# Substitutions in a minibinder against an Enterococcus VRR-NUC domain-containing protein

The target was a VRR-NUC domain-containing protein from Enterococcus, possibly represented here by a single domain. Its site was a largely hydrophobic surface of strands, bordered by a helix and several loops.

Target sequence: MELEKDVESYFKNKVRNKGGLSLKWVSTIRGIPDQLVMFPNGKTVFVEMKRPNGTLRKSQDKMTRTLRNLNQQVYVCYSKKQADMLVKEFQERGYFDASKIT

Starting binder sequence: MSPLAVKFVIKANHEDVKNLLKIAKKSSKSDRKVIVEIVKAILKILKEIYKDHKKDPAYKKLVKQLKKLMKFAEKVIKLVQAM

In silico complex, binder last:
């Protein structure tokens, strides 16, 4: 079972290696995801890091809906495998390509 | 980030912060607090990009533009908090 901090570091390194930036930040509002990702094409995404057997709290579910209603993308990452899947999806969407502006 | 990436970051996030201000004008008090946190998160990343490139001559023009965006984001935070 992977530690949450190991999943976080793995994800951040994969994003950085492709030219993006993932930054941990702490909000005073409960449920806001703890990673903000900035991609070379200017897109931003929130990511919540969880250990593999972690679950989202009700406040996190509510905040995810609120953020999405405010036109923000929100993802949850439970493992290094999911980090790979998320980064692949972001790459397929063109987020790591500076020539593809949304 | 490359100079091209920084250029796109500036353009996209200026538009995003502008749109969040428009949304805030039609939002509840609780949603406005969330909007403030979104803009603060964006501002934090923009500051990191600024620190990474502020002394690099290749980014001189972009750093000026980035600083203007950062000031705009700070203004939006204050405006939304005052609503």

The 83-residue minibinder met this site with its first two helices. All structures were computed, and every binding outcome was judged from them rather than measured. Each trial was compared with the parent sequence, meaning the best design up to that point.

Trial 1. Once I45N was introduced, the predicted interaction weakened greatly. Binder I45, in helix 2, had rested against target L21, L23, L36 and M38, and the variant could not be placed reliably. In this background, a polar amide probably could not make up for the lost hydrophobic packing.

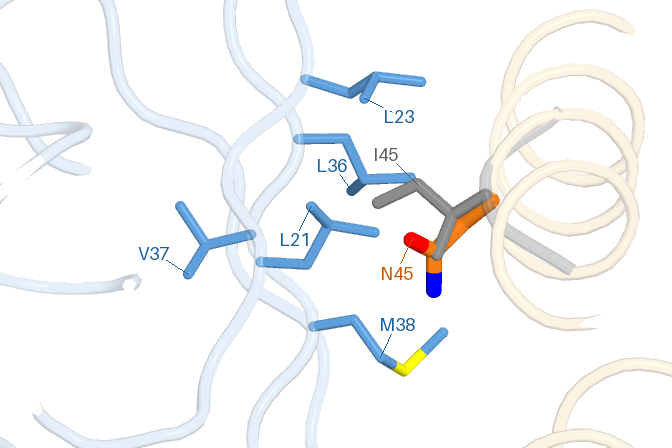
I45N overlaid on the parent pose, with the old side chain gray, the new one orange and target L21, L23, L36 and M38 blue. Dashes in these pictures mark polar contacts in a single prediction; a bond that most other predictions lack is treated as absent in the text.

Trial 2. The call for I45L was a large fall in predicted binding. No dependable binding mode emerged, although leucine is as hydrophobic as isoleucine. Its different branching may have fitted the same patch poorly, or the starting interface may simply have been easy to disrupt.

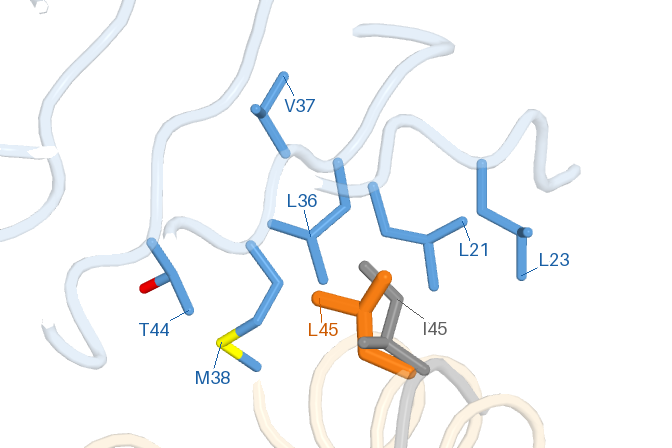
I45L overlaid on the parent pose near target L21, L23, L36 and M38.

Trial 3. D31L, K33N and K44D appeared to leave predicted affinity far lower. Binder K44 had lain against target L23 and W25 and hydrogen-bonded to the backbone of target K24, whereas D31 and K33 only grazed the site. A short, acidic aspartate might not reproduce those contacts, but the pose was uncertain and no substitution was tested alone.

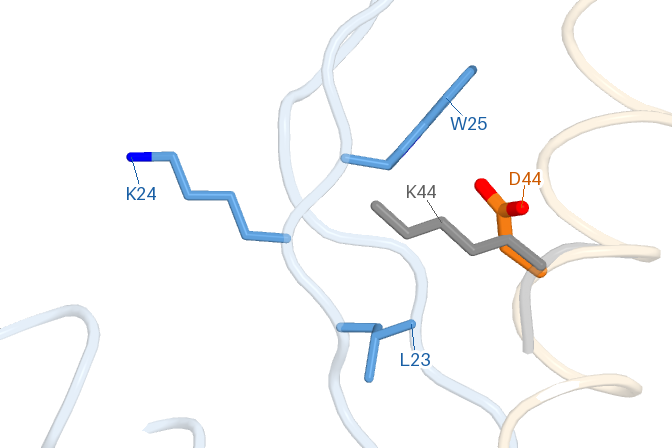
K44D overlaid on the parent pose near target L23, K24 and W25.

Trial 4. With A41T and L46F in place, the modelled interaction weakened sharply. Binder A41 had nestled against target W25 and F46, while binder L46 brushed target M38. Both replacements added bulk, so crowding could explain why no reliable complex was obtained.

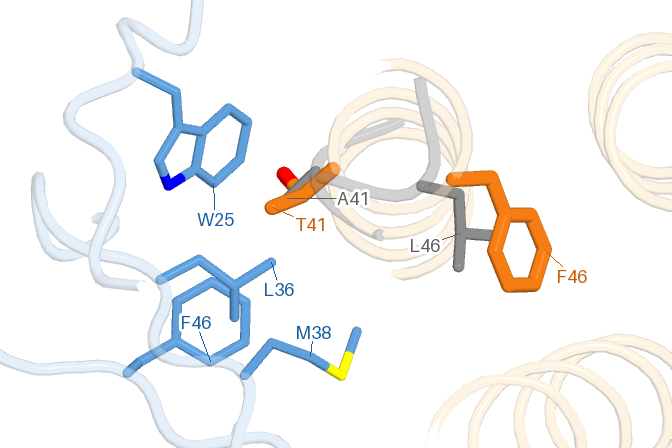
A41T and L46F overlaid on the parent pose near target W25, L36, M38 and F46.

Trial 5. For E37L with L46M, computed binding was far down. Binder E37 had contacted target W25, I29 and I32 and hydrogen-bonded to target S27, a bond that a leucine side chain cannot make. That loss was a plausible cause, although the variant's placement was unresolved and L46M may have contributed.

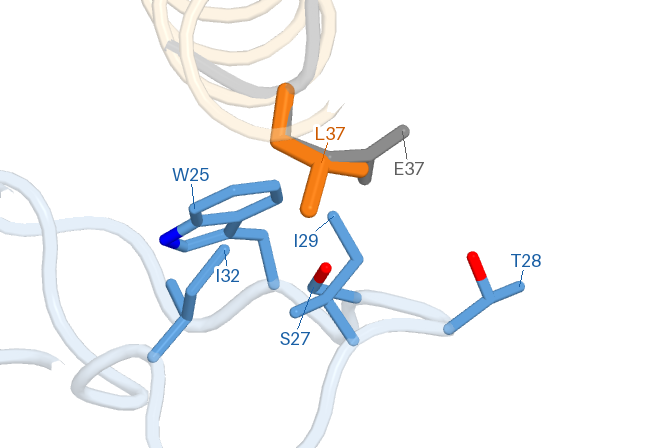
E37L overlaid on the parent pose near target W25, S27, I29 and I32.

Trial 6. A41I seemed to leave expected affinity much lower. The binder no longer docked convincingly, which suggested that the space alanine occupied beside target W25 and F46 was too tight for a larger, branched residue. The starting design remained the parent sequence.

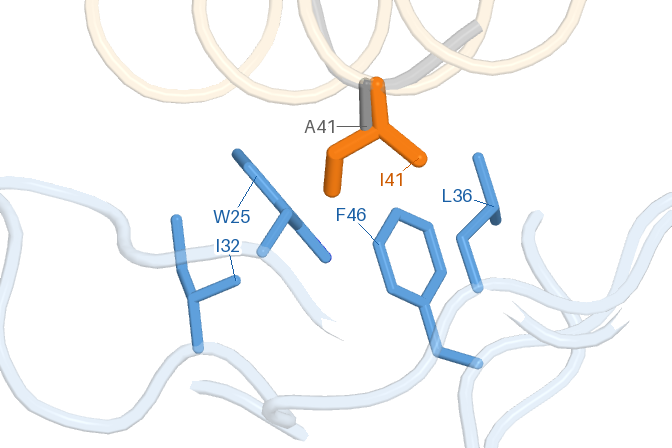
A41I overlaid on the parent pose near target W25, I32, L36 and F46.

Trial 7. Once F8N was introduced, the predicted interaction strengthened greatly. Binder F8, in helix 1, had leaned on target N41, A98, S99 and I101. Asparagine kept the N41 contact and hydrogen-bonded to the backbone of target P40 and A98, although binder N13 lost its bond to the target G42 backbone. These loops probably accommodated a compact side chain better than an aromatic ring. The variant became the parent sequence.

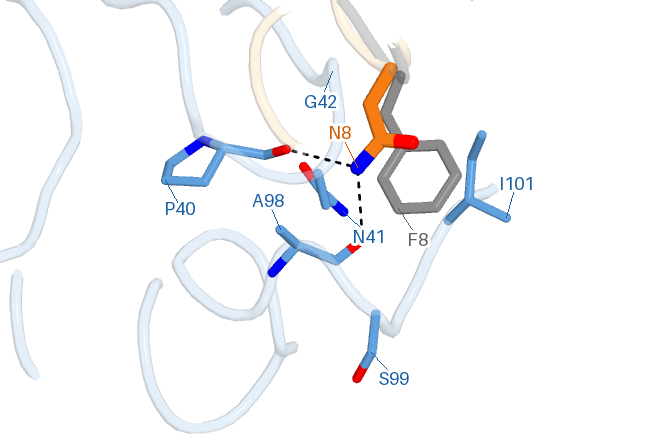
F8N beside target P40, N41, A98, S99 and I101.

Trial 8. The call for I23L with K44H was a rise in predicted binding. Binder residue 23, in helix 1, went from skimming target L70 and N71 to packing against L70. Binder H44 retained target W25 but gave up lysine's contacts with target L23 and K24. Elsewhere, binder N13 exchanged packing on target M38 for a hydrogen bond to target T44, and binder M1 and L46 gained packing. Neither substitution could be credited alone, and both were carried forward.

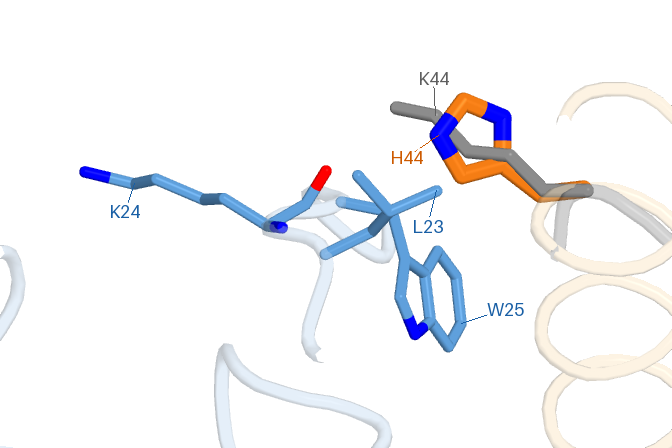
K44H beside target L23, K24 and W25.

Trial 9. I38M and I45V appeared to leave predicted affinity lower. Methionine at binder position 38 kept target L67, L70 and Q72 but lost target F46, as did binder A41. Valine retained the partners of I45, so looser packing around position 38 was the likelier cause.

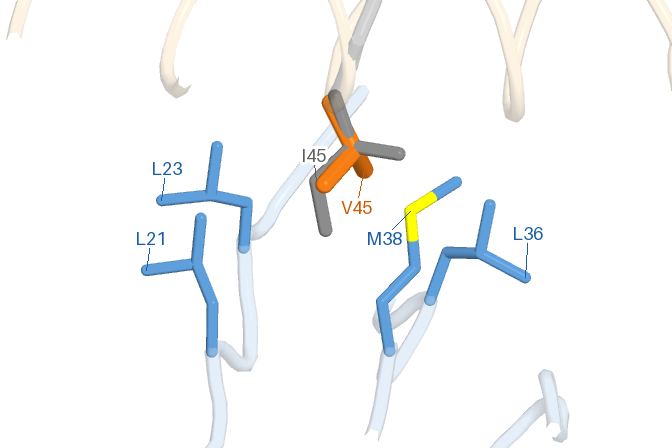
I45V beside target L21, L23, L36 and M38.

Trial 10. After N8L, A12R and N13Q were introduced, the modelled interaction persisted largely unaltered. Leucine preserved loop packing at position 8 without the hydrogen bonds. Binder R12 bonded to the target T102 backbone but approached the like-charged target K43, and binder Q13 bonded to the target G42 backbone instead of T44. Gains and losses may have cancelled, and the parent sequence was retained.

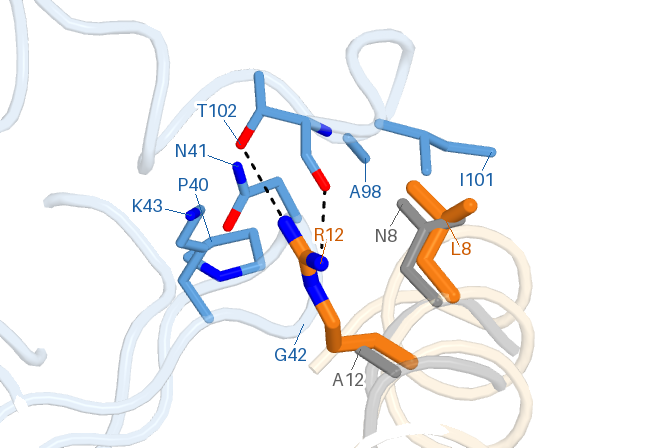
N8L and A12R beside target N41, G42, K43, A98, I101 and T102.

Trial 11. For M1F, V9A and K33R, computed binding was down steeply. Phenylalanine at the binder's N-terminus added target L21 and P40 to methionine's contacts, while positions 9 and 33 stayed marginal. Binder L46 lost its packing against target M38, but the contacts did not explain so large a decline.

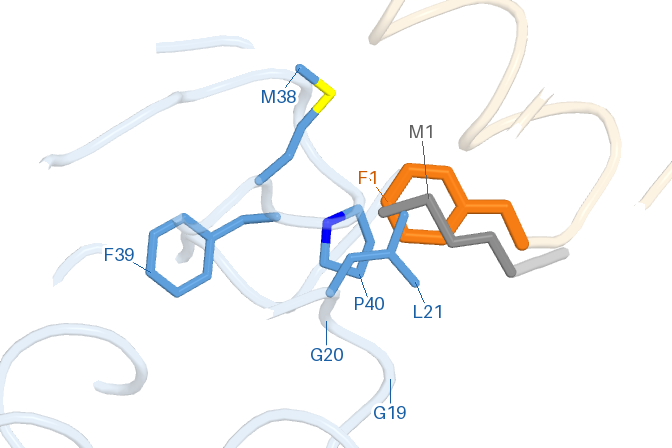
M1F beside target G20, L21, M38, F39 and P40.

Trial 12. N13T seemed to leave expected affinity about where it was. Threonine traded the hydrogen bond to target T44 for packing against target M38, suggesting that this bond was dispensable. The substitution was not kept.

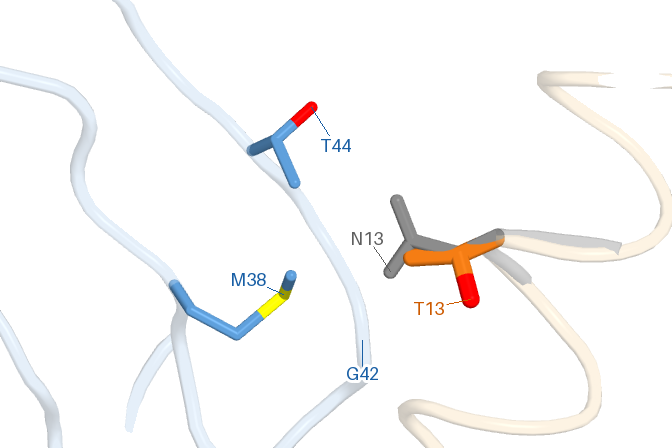
N13T beside target M38, G42 and T44.

Trial 13. Once A41T, H44N and L46F were introduced, the predicted interaction weakened markedly. Binder T41 hydrogen-bonded to target W25 and touched target L36 in place of target F46. Positions 44 and 46 kept their partners, but binder I45 lost target L21. The result again fitted crowding at position 41, without isolating it.

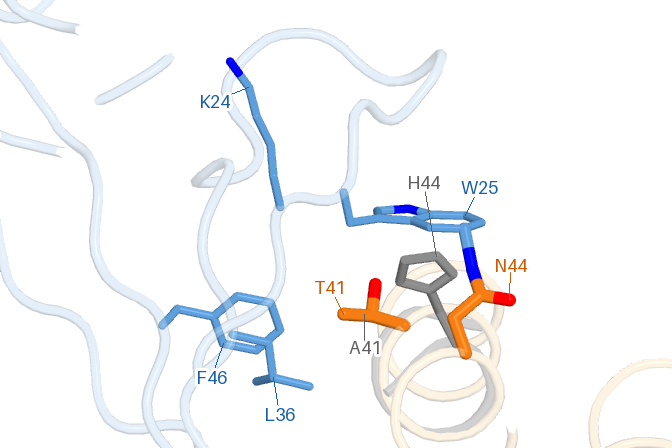
A41T and H44N beside target K24, W25, L36 and F46.

Trial 14. The call for A5P with I45V was essentially flat predicted binding. Proline kept target P40 and added A98, while valine lost target L21. Binder L4 gained packing against target L21, F39 and P40 as binder M1 withdrew, perhaps balancing the losses. The parent sequence was unchanged.

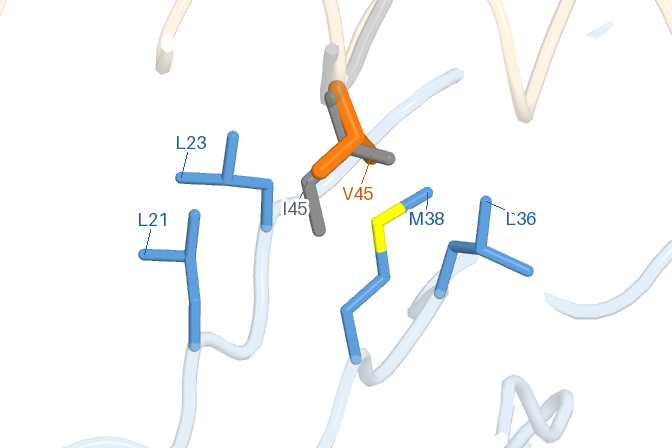
I45V with target L21, L23, L36 and M38.

Trial 15. I42Y, I45N and D52M appeared to leave predicted affinity higher. Where binder I42 had met only target M38, tyrosine also reached L36 and T44 and hydrogen-bonded to Q72. Binder N45 stayed against target L23, L36 and M38 and bonded to the L36 backbone. It released target L21, which binder M52 now covered from a position that had made no steady contact. This added support may explain why asparagine was accommodated here, unlike in trial 1, although the parent sequence had also changed. All three substitutions were carried forward.

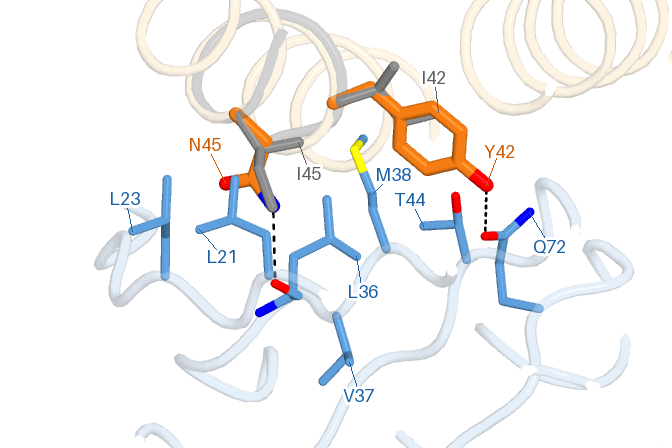
I45N and I42Y beside target L21, L23, L36, M38, T44 and Q72.

Trial 16. With V9I, N45A and K54E in place, the modelled interaction stayed about the same. Binder residue 9 still touched target M38, and residue 54 still had no stable partner. Alanine at position 45 kept only target M38, while binder Y42 gained target F46, so asparagine's hydrogen bond was apparently not essential. The variant was not adopted.

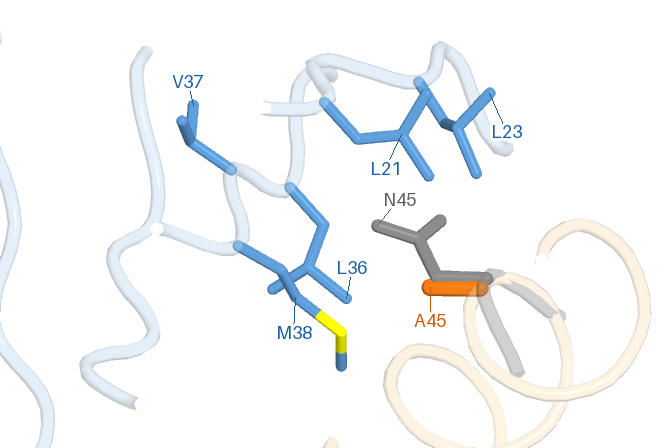
N45A beside target L21, L23, L36 and M38.

The best design was that of trial 15, which carried F8N, I23L, I42Y, K44H, I45N and D52M. Its interface was modelled with confidence, and its predicted binding was far better than that of the starting design.

Final binder sequence: MSPLAVKNVIKANHEDVKNLLKLAKKSSKSDRKVIVEIVKAYLHNLKEIYKMHKKDPAYKKLVKQLKKLMKFAEKVIKLVQAM

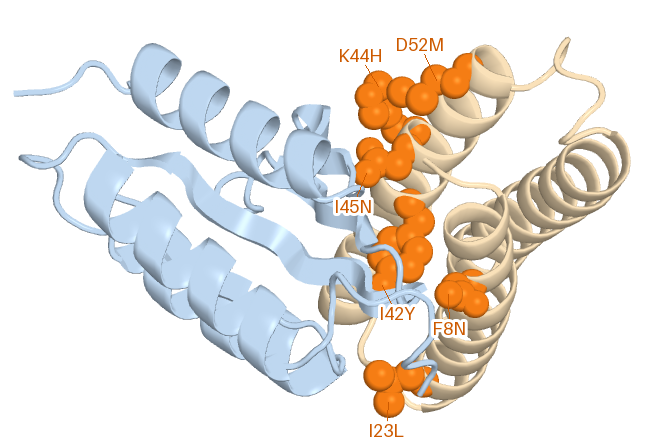
The final complex, with the target pale blue, the binder pale orange and side chains that differ from the start as orange spheres.

Overall, the predictions favored a binder whose helix 2 covered the hydrophobic surface broadly. Aliphatic V34, I35 and I38 met the target helix around L70, a small A41 fitted against target W25 and F46, and E37 supplied a hydrogen bond to target S27. Binder H44, against target W25, was favored jointly with binder L23, against target L70. Aromatic Y42, polar N45 and hydrophobic M52 were favored as a set, spanning the surface from target Q72 to L21. In helix 1, the clearest preference was for asparagine over phenylalanine at position 8, while position 13 was more permissive.

The predictions disfavored added bulk at binder position 41 and, with less certain attribution, variants containing E37L, I38M, K44D or M1F. Position 45 depended on context: isoleucine was preferred in the starting design, whereas smaller or polar residues were tolerated only in later backgrounds and alongside other substitutions.